Researcher: The target is a bacterial protein containing an adenylyltransferase SoFic-like C-terminal domain, and the binder is a nanobody.

Target sequence: MYLLTDVEQTARQSIELIKDMRALMQEVKQWIRIRHPKIYSQDLLNNLFRHPYTKIDFVMIDLQVLRPTASNYLRTLVANGLLRQHKLGRSNYYINHQLVALLQNANR

Starting nanobody: QLQLVESGGGLVQAGGSMRLSCAASGTDSVFGMGWHRQAPGKQRELVAKIIGSRIDYDDSVKGRFTISRDNTKNTVYLQMNSLKVEDTAVYYCAAQTFRDSNPLYWGQGTQVTVSS

Here is the predicted structure of the unmutated complex.
């Protein structure tokens, strides 16, 4: 198996992953803007896709909002299936499970 | 939970046009939508899908079929132009939800028959 073939294959897989991530971001953007326009901001969308998870503290910092507001945003997204809440120790993590699935499929 | 209802199928002469519609309803949030088809004796195959602004078509329908979507109605459309006899198939609407990362939800299908 040639090294250039392996590099070309990896580059093609990375391009497809980026396209899929962009498509997922666009779906999340459209959904929030249509169904919950009052909570939508570009900062919220960026926060949700910065890592495959987020936290109340991350939302507070990135959006410059108080804890009740950040909690309400994340709870709304969990209720509608866009995030999954997972408690680890004393902290709640809010998992972008569709993004996790994309990243896992790219490594197969 | 998601239910898909197709409409618009039927009989059409070759060279003609037809528009299919599929409305999604239920408690789950729709992620992406598309159309598949199954001709007699063949496997079900993707025709078109739309996720965000990304649209993918099967090569056999590019330039003839157009997929579009109304996110406020959770409805996907397939405009089929320049129809050929080989486009004859049962057309199935398919959708994914944000909640499920697993299999597609399917409609019951609508027959499209193209006569020569």

Where do they meet?

Modeller: The site is mostly helical, spanning target Glu16 to Arg35, with further patches from Val78 to Arg84 and at His97 and Gln98. All three of the nanobody's CDR loops reach it. Numbering is sequential along each chain, without an antibody scheme. Every structure and outcome here is computed, not measured.

Researcher: The first round changes binder isoleucine 51 to methionine, in CDR2. What happens?

Modeller: It is predicted to be harmless but no help. Both hydrophobic side chains rest against target Ala23 and Glu27, so they seem to do the same job. The starting design remains the running best.

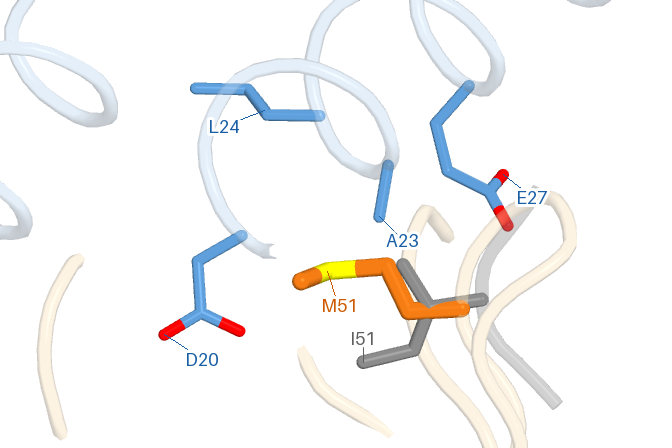
Isoleucine 51 to methionine, with the old side chain gray, the new one orange, and target Asp20, Ala23, Leu24 and Glu27 blue. Each close-up shows one of several predicted models, with close polar atoms joined by dashes; the description keeps to bonds found in a majority of the models.

Researcher: And serine 53 to tyrosine, in the same loop?

Modeller: That is predicted to strengthen binding, and it is carried forward. Serine hydrogen-bonds to target Gln26 through backbone and side chain. Tyrosine gives up the backbone bond but also lies against Gln26. That packing may outweigh the losses, which include binder Asp100's backbone bond to target Gln98.

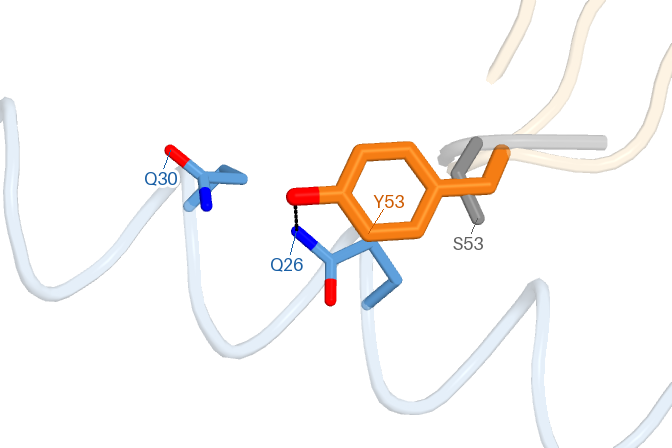
Serine 53 to tyrosine, beside target Gln26 and Gln30.

Researcher: What about glutamine 96 to arginine, in CDR3?

Modeller: It is expected to enhance affinity greatly, and joins the running best. Glutamine has no stable contact, and arginine only grazes target Gln98, so the benefit may be indirect. In CDR1, the backbones of Asp28 and Gly32 gain hydrogen bonds to target Trp31 and Glu27 respectively, and Phe31 reaches target Gln98, although Ser29 lets go of target Trp31.

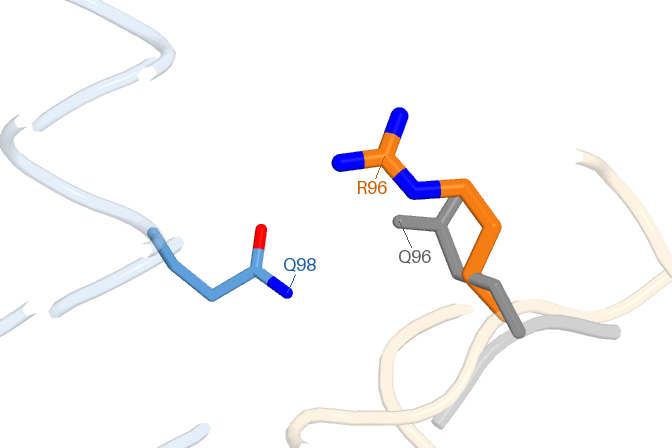
Glutamine 96 to arginine, near target Gln98.

Researcher: How does valine 30 to tyrosine fare, in CDR1?

Modeller: It is predicted to weaken binding sharply. Valine just brushes target Glu27, and tyrosine just brushes Arg35. Binder Ser29 regains packing with target Trp31, but Asp28 loses its bond there, and framework Thr72 leaves target Ile34. The larger ring may unsettle its neighbours.

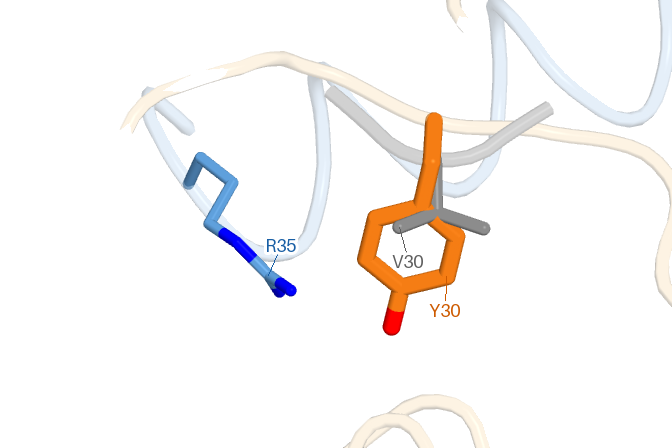
Valine 30 to tyrosine, near target Arg35.

Researcher: Phenylalanine 98 to threonine, in CDR3?

Modeller: This is predicted to be very harmful. The ring nestles among target Glu27, Val28, Trp31 and Leu82, while the backbone bonds to His97 and Gln98. With threonine, the nanobody cannot be placed reliably. A small polar side chain probably leaves that largely hydrophobic pocket unfilled.

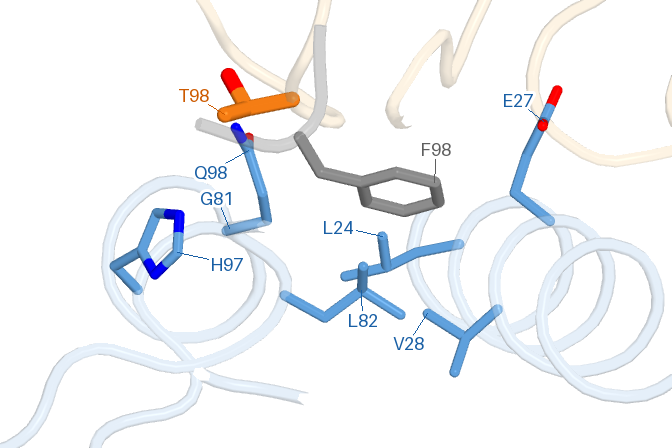
Phenylalanine 98 to threonine, overlaid on the earlier pose among target Glu27, Val28, Leu82, His97 and Gln98.

Researcher: What does glycine 32 to asparagine do in CDR1?

Modeller: It is expected to reduce affinity substantially. Glycine's backbone bond to target Glu27 gives way to a glancing contact, and binder Ile51 also loses Glu27. There seems to be little room for a side chain.

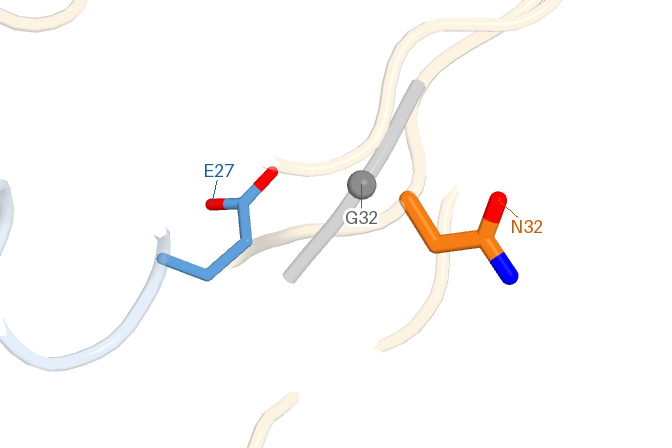
Glycine 32 to asparagine, beside target Glu27.

Researcher: And arginine 99 to isoleucine, in CDR3?

Modeller: Binding is predicted to weaken. The backbone bond to target Arg84 survives, but the hydrogen bond to Ala79's backbone and the packing against Gly81 disappear. Isoleucine lacks arginine's reach and hydrogen-bonding tip, which likely explains the cost.

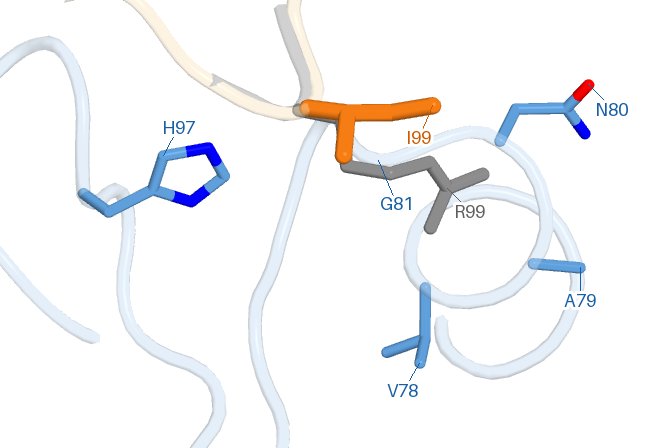
Arginine 99 to isoleucine, with target Val78 through Gly81 and His97.

Researcher: What about glycine 32 to tyrosine?

Modeller: That substitution is predicted to be very harmful. Tyrosine makes no lasting contact, and the nanobody shifts. Binder Lys49, Ile51 and Arg54 gain contacts with target Asp20, but CDR1's bonds to target Glu27, Trp31 and Asn80 go, as does Ile51's packing against Glu27. Like asparagine, tyrosine probably prevents the close approach that glycine allows.

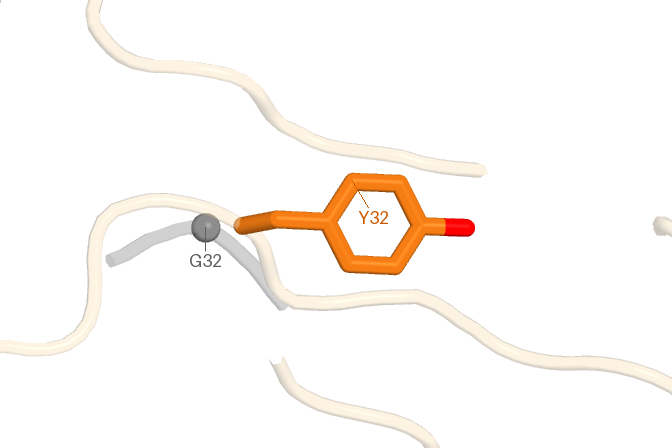
Glycine 32 to tyrosine, with the old binder overlaid on the new pose.

Researcher: This round pairs serine 29 to asparagine, in CDR1, with tyrosine 53 to leucine. The result?

Modeller: Affinity is expected to stay about the same, so neither is kept. Asparagine preserves serine's hydrogen bond to the backbone of target Asn80. Leucine sits against target Gln26 as tyrosine does, and adds a backbone bond. Both appear to fill the existing roles.

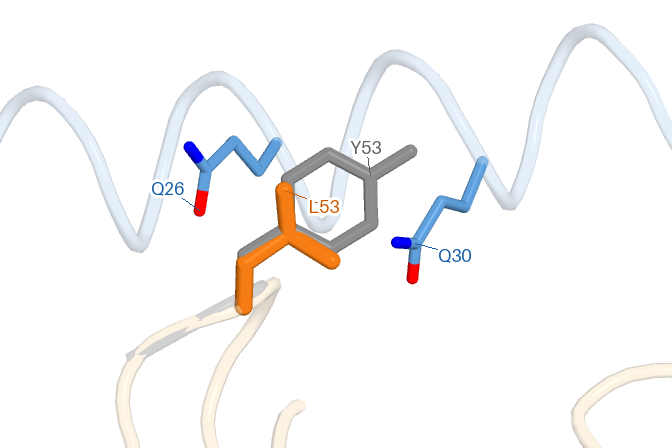
Tyrosine 53 to leucine, beside target Gln26 and Gln30.

Researcher: Glycine 52 to leucine, in CDR2?

Modeller: It is predicted to weaken binding greatly. Glycine's backbone bonds to target Glu27, whereas the variant has no dependable placement. Leucine's bulk would plausibly collide with the target helix.

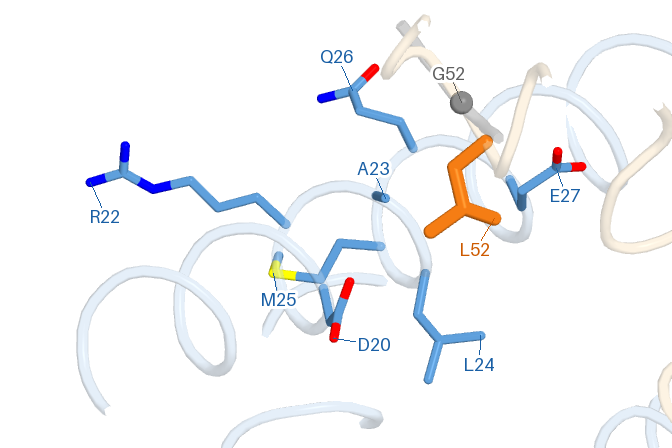
Glycine 52 to leucine, overlaid on the earlier pose near target Ala23, Leu24, Gln26 and Glu27.

Researcher: How about aspartate 28 to tyrosine, in CDR1?

Modeller: A large reduction in affinity is expected. Aspartate bonds through its backbone to target Trp31 and lies against Arg35, whose positive charge may favor a small acidic neighbour. With tyrosine, the arrangement is too uncertain to assign contacts.

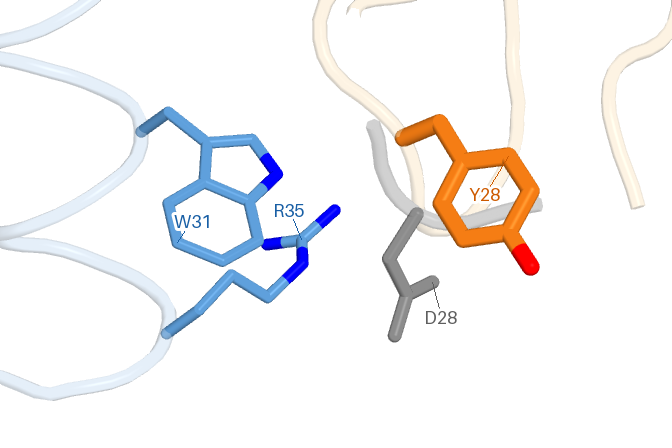
Aspartate 28 to tyrosine, with target Trp31 and Arg35.

Researcher: And glycine 52 to proline?

Modeller: Proline is predicted to be very harmful, and leaves the pose unresolved. It restricts the backbone and has no amide hydrogen, so it may not reproduce glycine's bond to target Glu27. Taken with leucine, this suggests the position needs glycine's small size or flexibility.

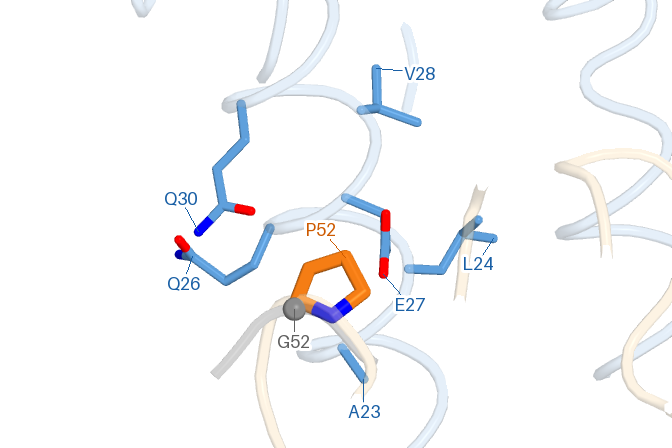
Glycine 52 to proline, overlaid on the earlier pose near target Ala23, Gln26, Glu27 and Gln30.

Researcher: What of serine 29 to isoleucine together with arginine 54 to tryptophan, in CDR2?

Modeller: The pair is expected to reduce affinity severely, and no trustworthy pose emerges. Serine bonds to target Asn80, while arginine forms salt bridges with Glu16 and Asp20 and leans on Lys19. Isoleucine has no hydroxyl and tryptophan no charge, so either substitution, or both, could be responsible.

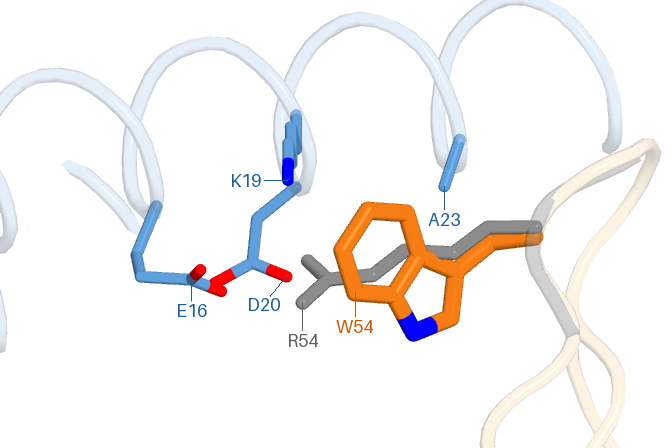
Arginine 54 to tryptophan, overlaid on the earlier pose by target Glu16, Lys19, Asp20 and Ala23.

Researcher: Phenylalanine 31 to proline, in CDR1, with isoleucine 51 to arginine?

Modeller: Together they are predicted to weaken binding greatly. Phenylalanine covers target Leu24, Glu27 and Gln98, and isoleucine meets Ala23 and Glu27. The variant cannot be positioned with confidence. Lost hydrophobic packing is a plausible cause, though this round cannot divide the blame.

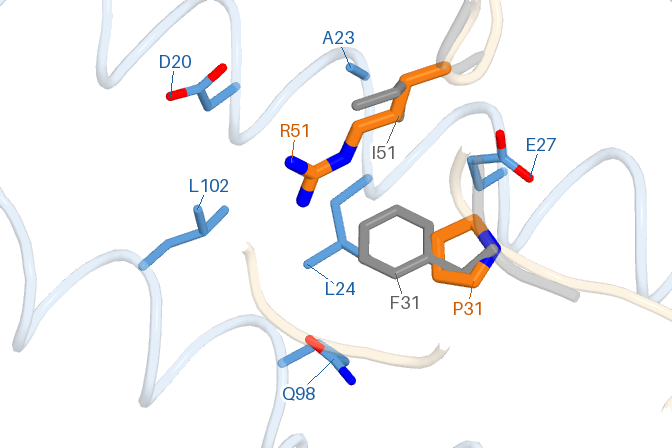
Phenylalanine 31 to proline and isoleucine 51 to arginine, overlaid on the earlier pose near target Ala23, Leu24, Glu27 and Gln98.

Researcher: And phenylalanine 31 to lysine, alone?

Modeller: It is predicted to be very harmful. The nanobody adopts another pose, and the ring's packing against target Leu24, Glu27 and Gln98 dwindles to a faint contact with Glu27. A positive charge apparently cannot replace a broad nonpolar surface, even beside an acid.

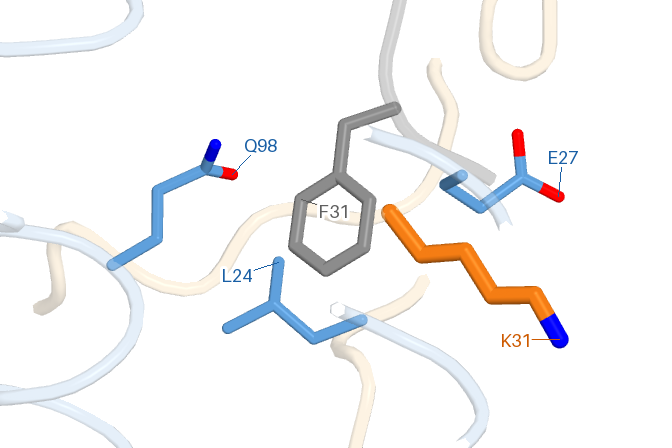
Phenylalanine 31 to lysine, with target Leu24, Glu27 and Gln98.

Researcher: What follows from aspartate 100 to isoleucine, in CDR3?

Modeller: Binding is predicted to weaken sharply. In the running best, aspartate again has its backbone bond to target Gln98. Isoleucine instead presses against Arg84 and His97, and framework Asn71 loses its bond to target Gln30. The new packing seems a poor exchange for those polar contacts.

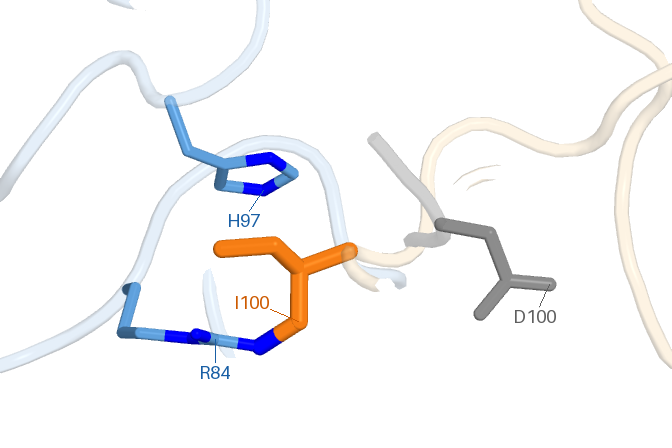
Aspartate 100 to isoleucine, beside target Arg84 and His97.

Researcher: How about tyrosine 53 to alanine, with serine 101 to aspartate in CDR3?

Modeller: This pair is expected to enhance affinity, and both are kept. Alanine trades tyrosine's packing against target Gln26 for a backbone bond, while aspartate turns serine's hydrogen bond with target Arg84 into a salt bridge. Charge pairing is an appealing explanation, but neither substitution can be credited alone.

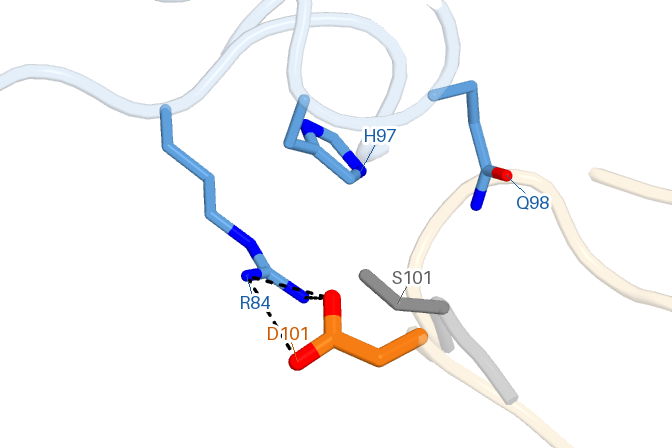
Serine 101 to aspartate, with target Arg84, His97 and Gln98.

Researcher: Which design is best overall?

Modeller: The one carrying serine 53 to alanine, glutamine 96 to arginine and serine 101 to aspartate. It is predicted to bind far more strongly than the start, with a confidently modelled interface.

Final nanobody: QLQLVESGGGLVQAGGSMRLSCAASGTDSVFGMGWHRQAPGKQRELVAKIIGARIDYDDSVKGRFTISRDNTKNTVYLQMNSLKVEDTAVYYCAARTFRDDNPLYWGQGTQVTVSS

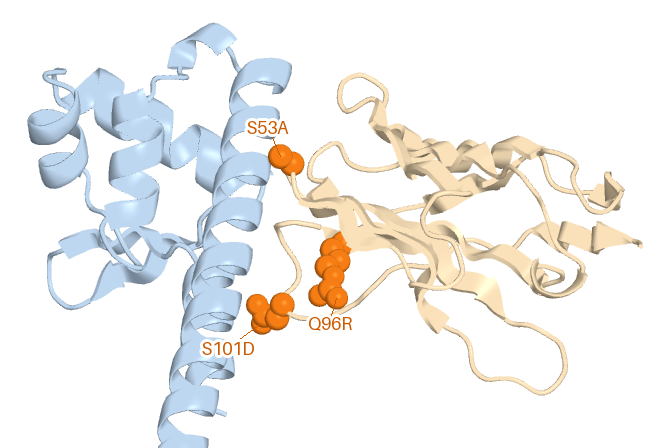
The final complex, with the target pale blue, the binder pale orange, and side chains that differ from the start as orange spheres.

Researcher: So what does this target want from a binder?

Modeller: The predictions favor a hydrophobic centre: binder Phe98 against target Val28, Trp31 and Leu82, binder Phe31 against target Leu24, and isoleucine or methionine at binder position 51. They favor glycine at binder positions 32 and 52, where the backbone meets target Glu27.

Around that centre they favor complementary charges, with binder Arg54 facing target Glu16 and Asp20, binder Asp28 beside target Arg35, and possibly binder Asp101 facing target Arg84. In CDR3 they also favor Arg99 and Asp100 for their hydrogen bonds, and Arg96 despite its scant direct contact. Binder position 53 appears to accept varied sizes.

They argue against replacing either glycine, removing the central rings, putting tyrosine at binder position 28 or 30, or swapping the charged residues at 99 and 100 for isoleucine.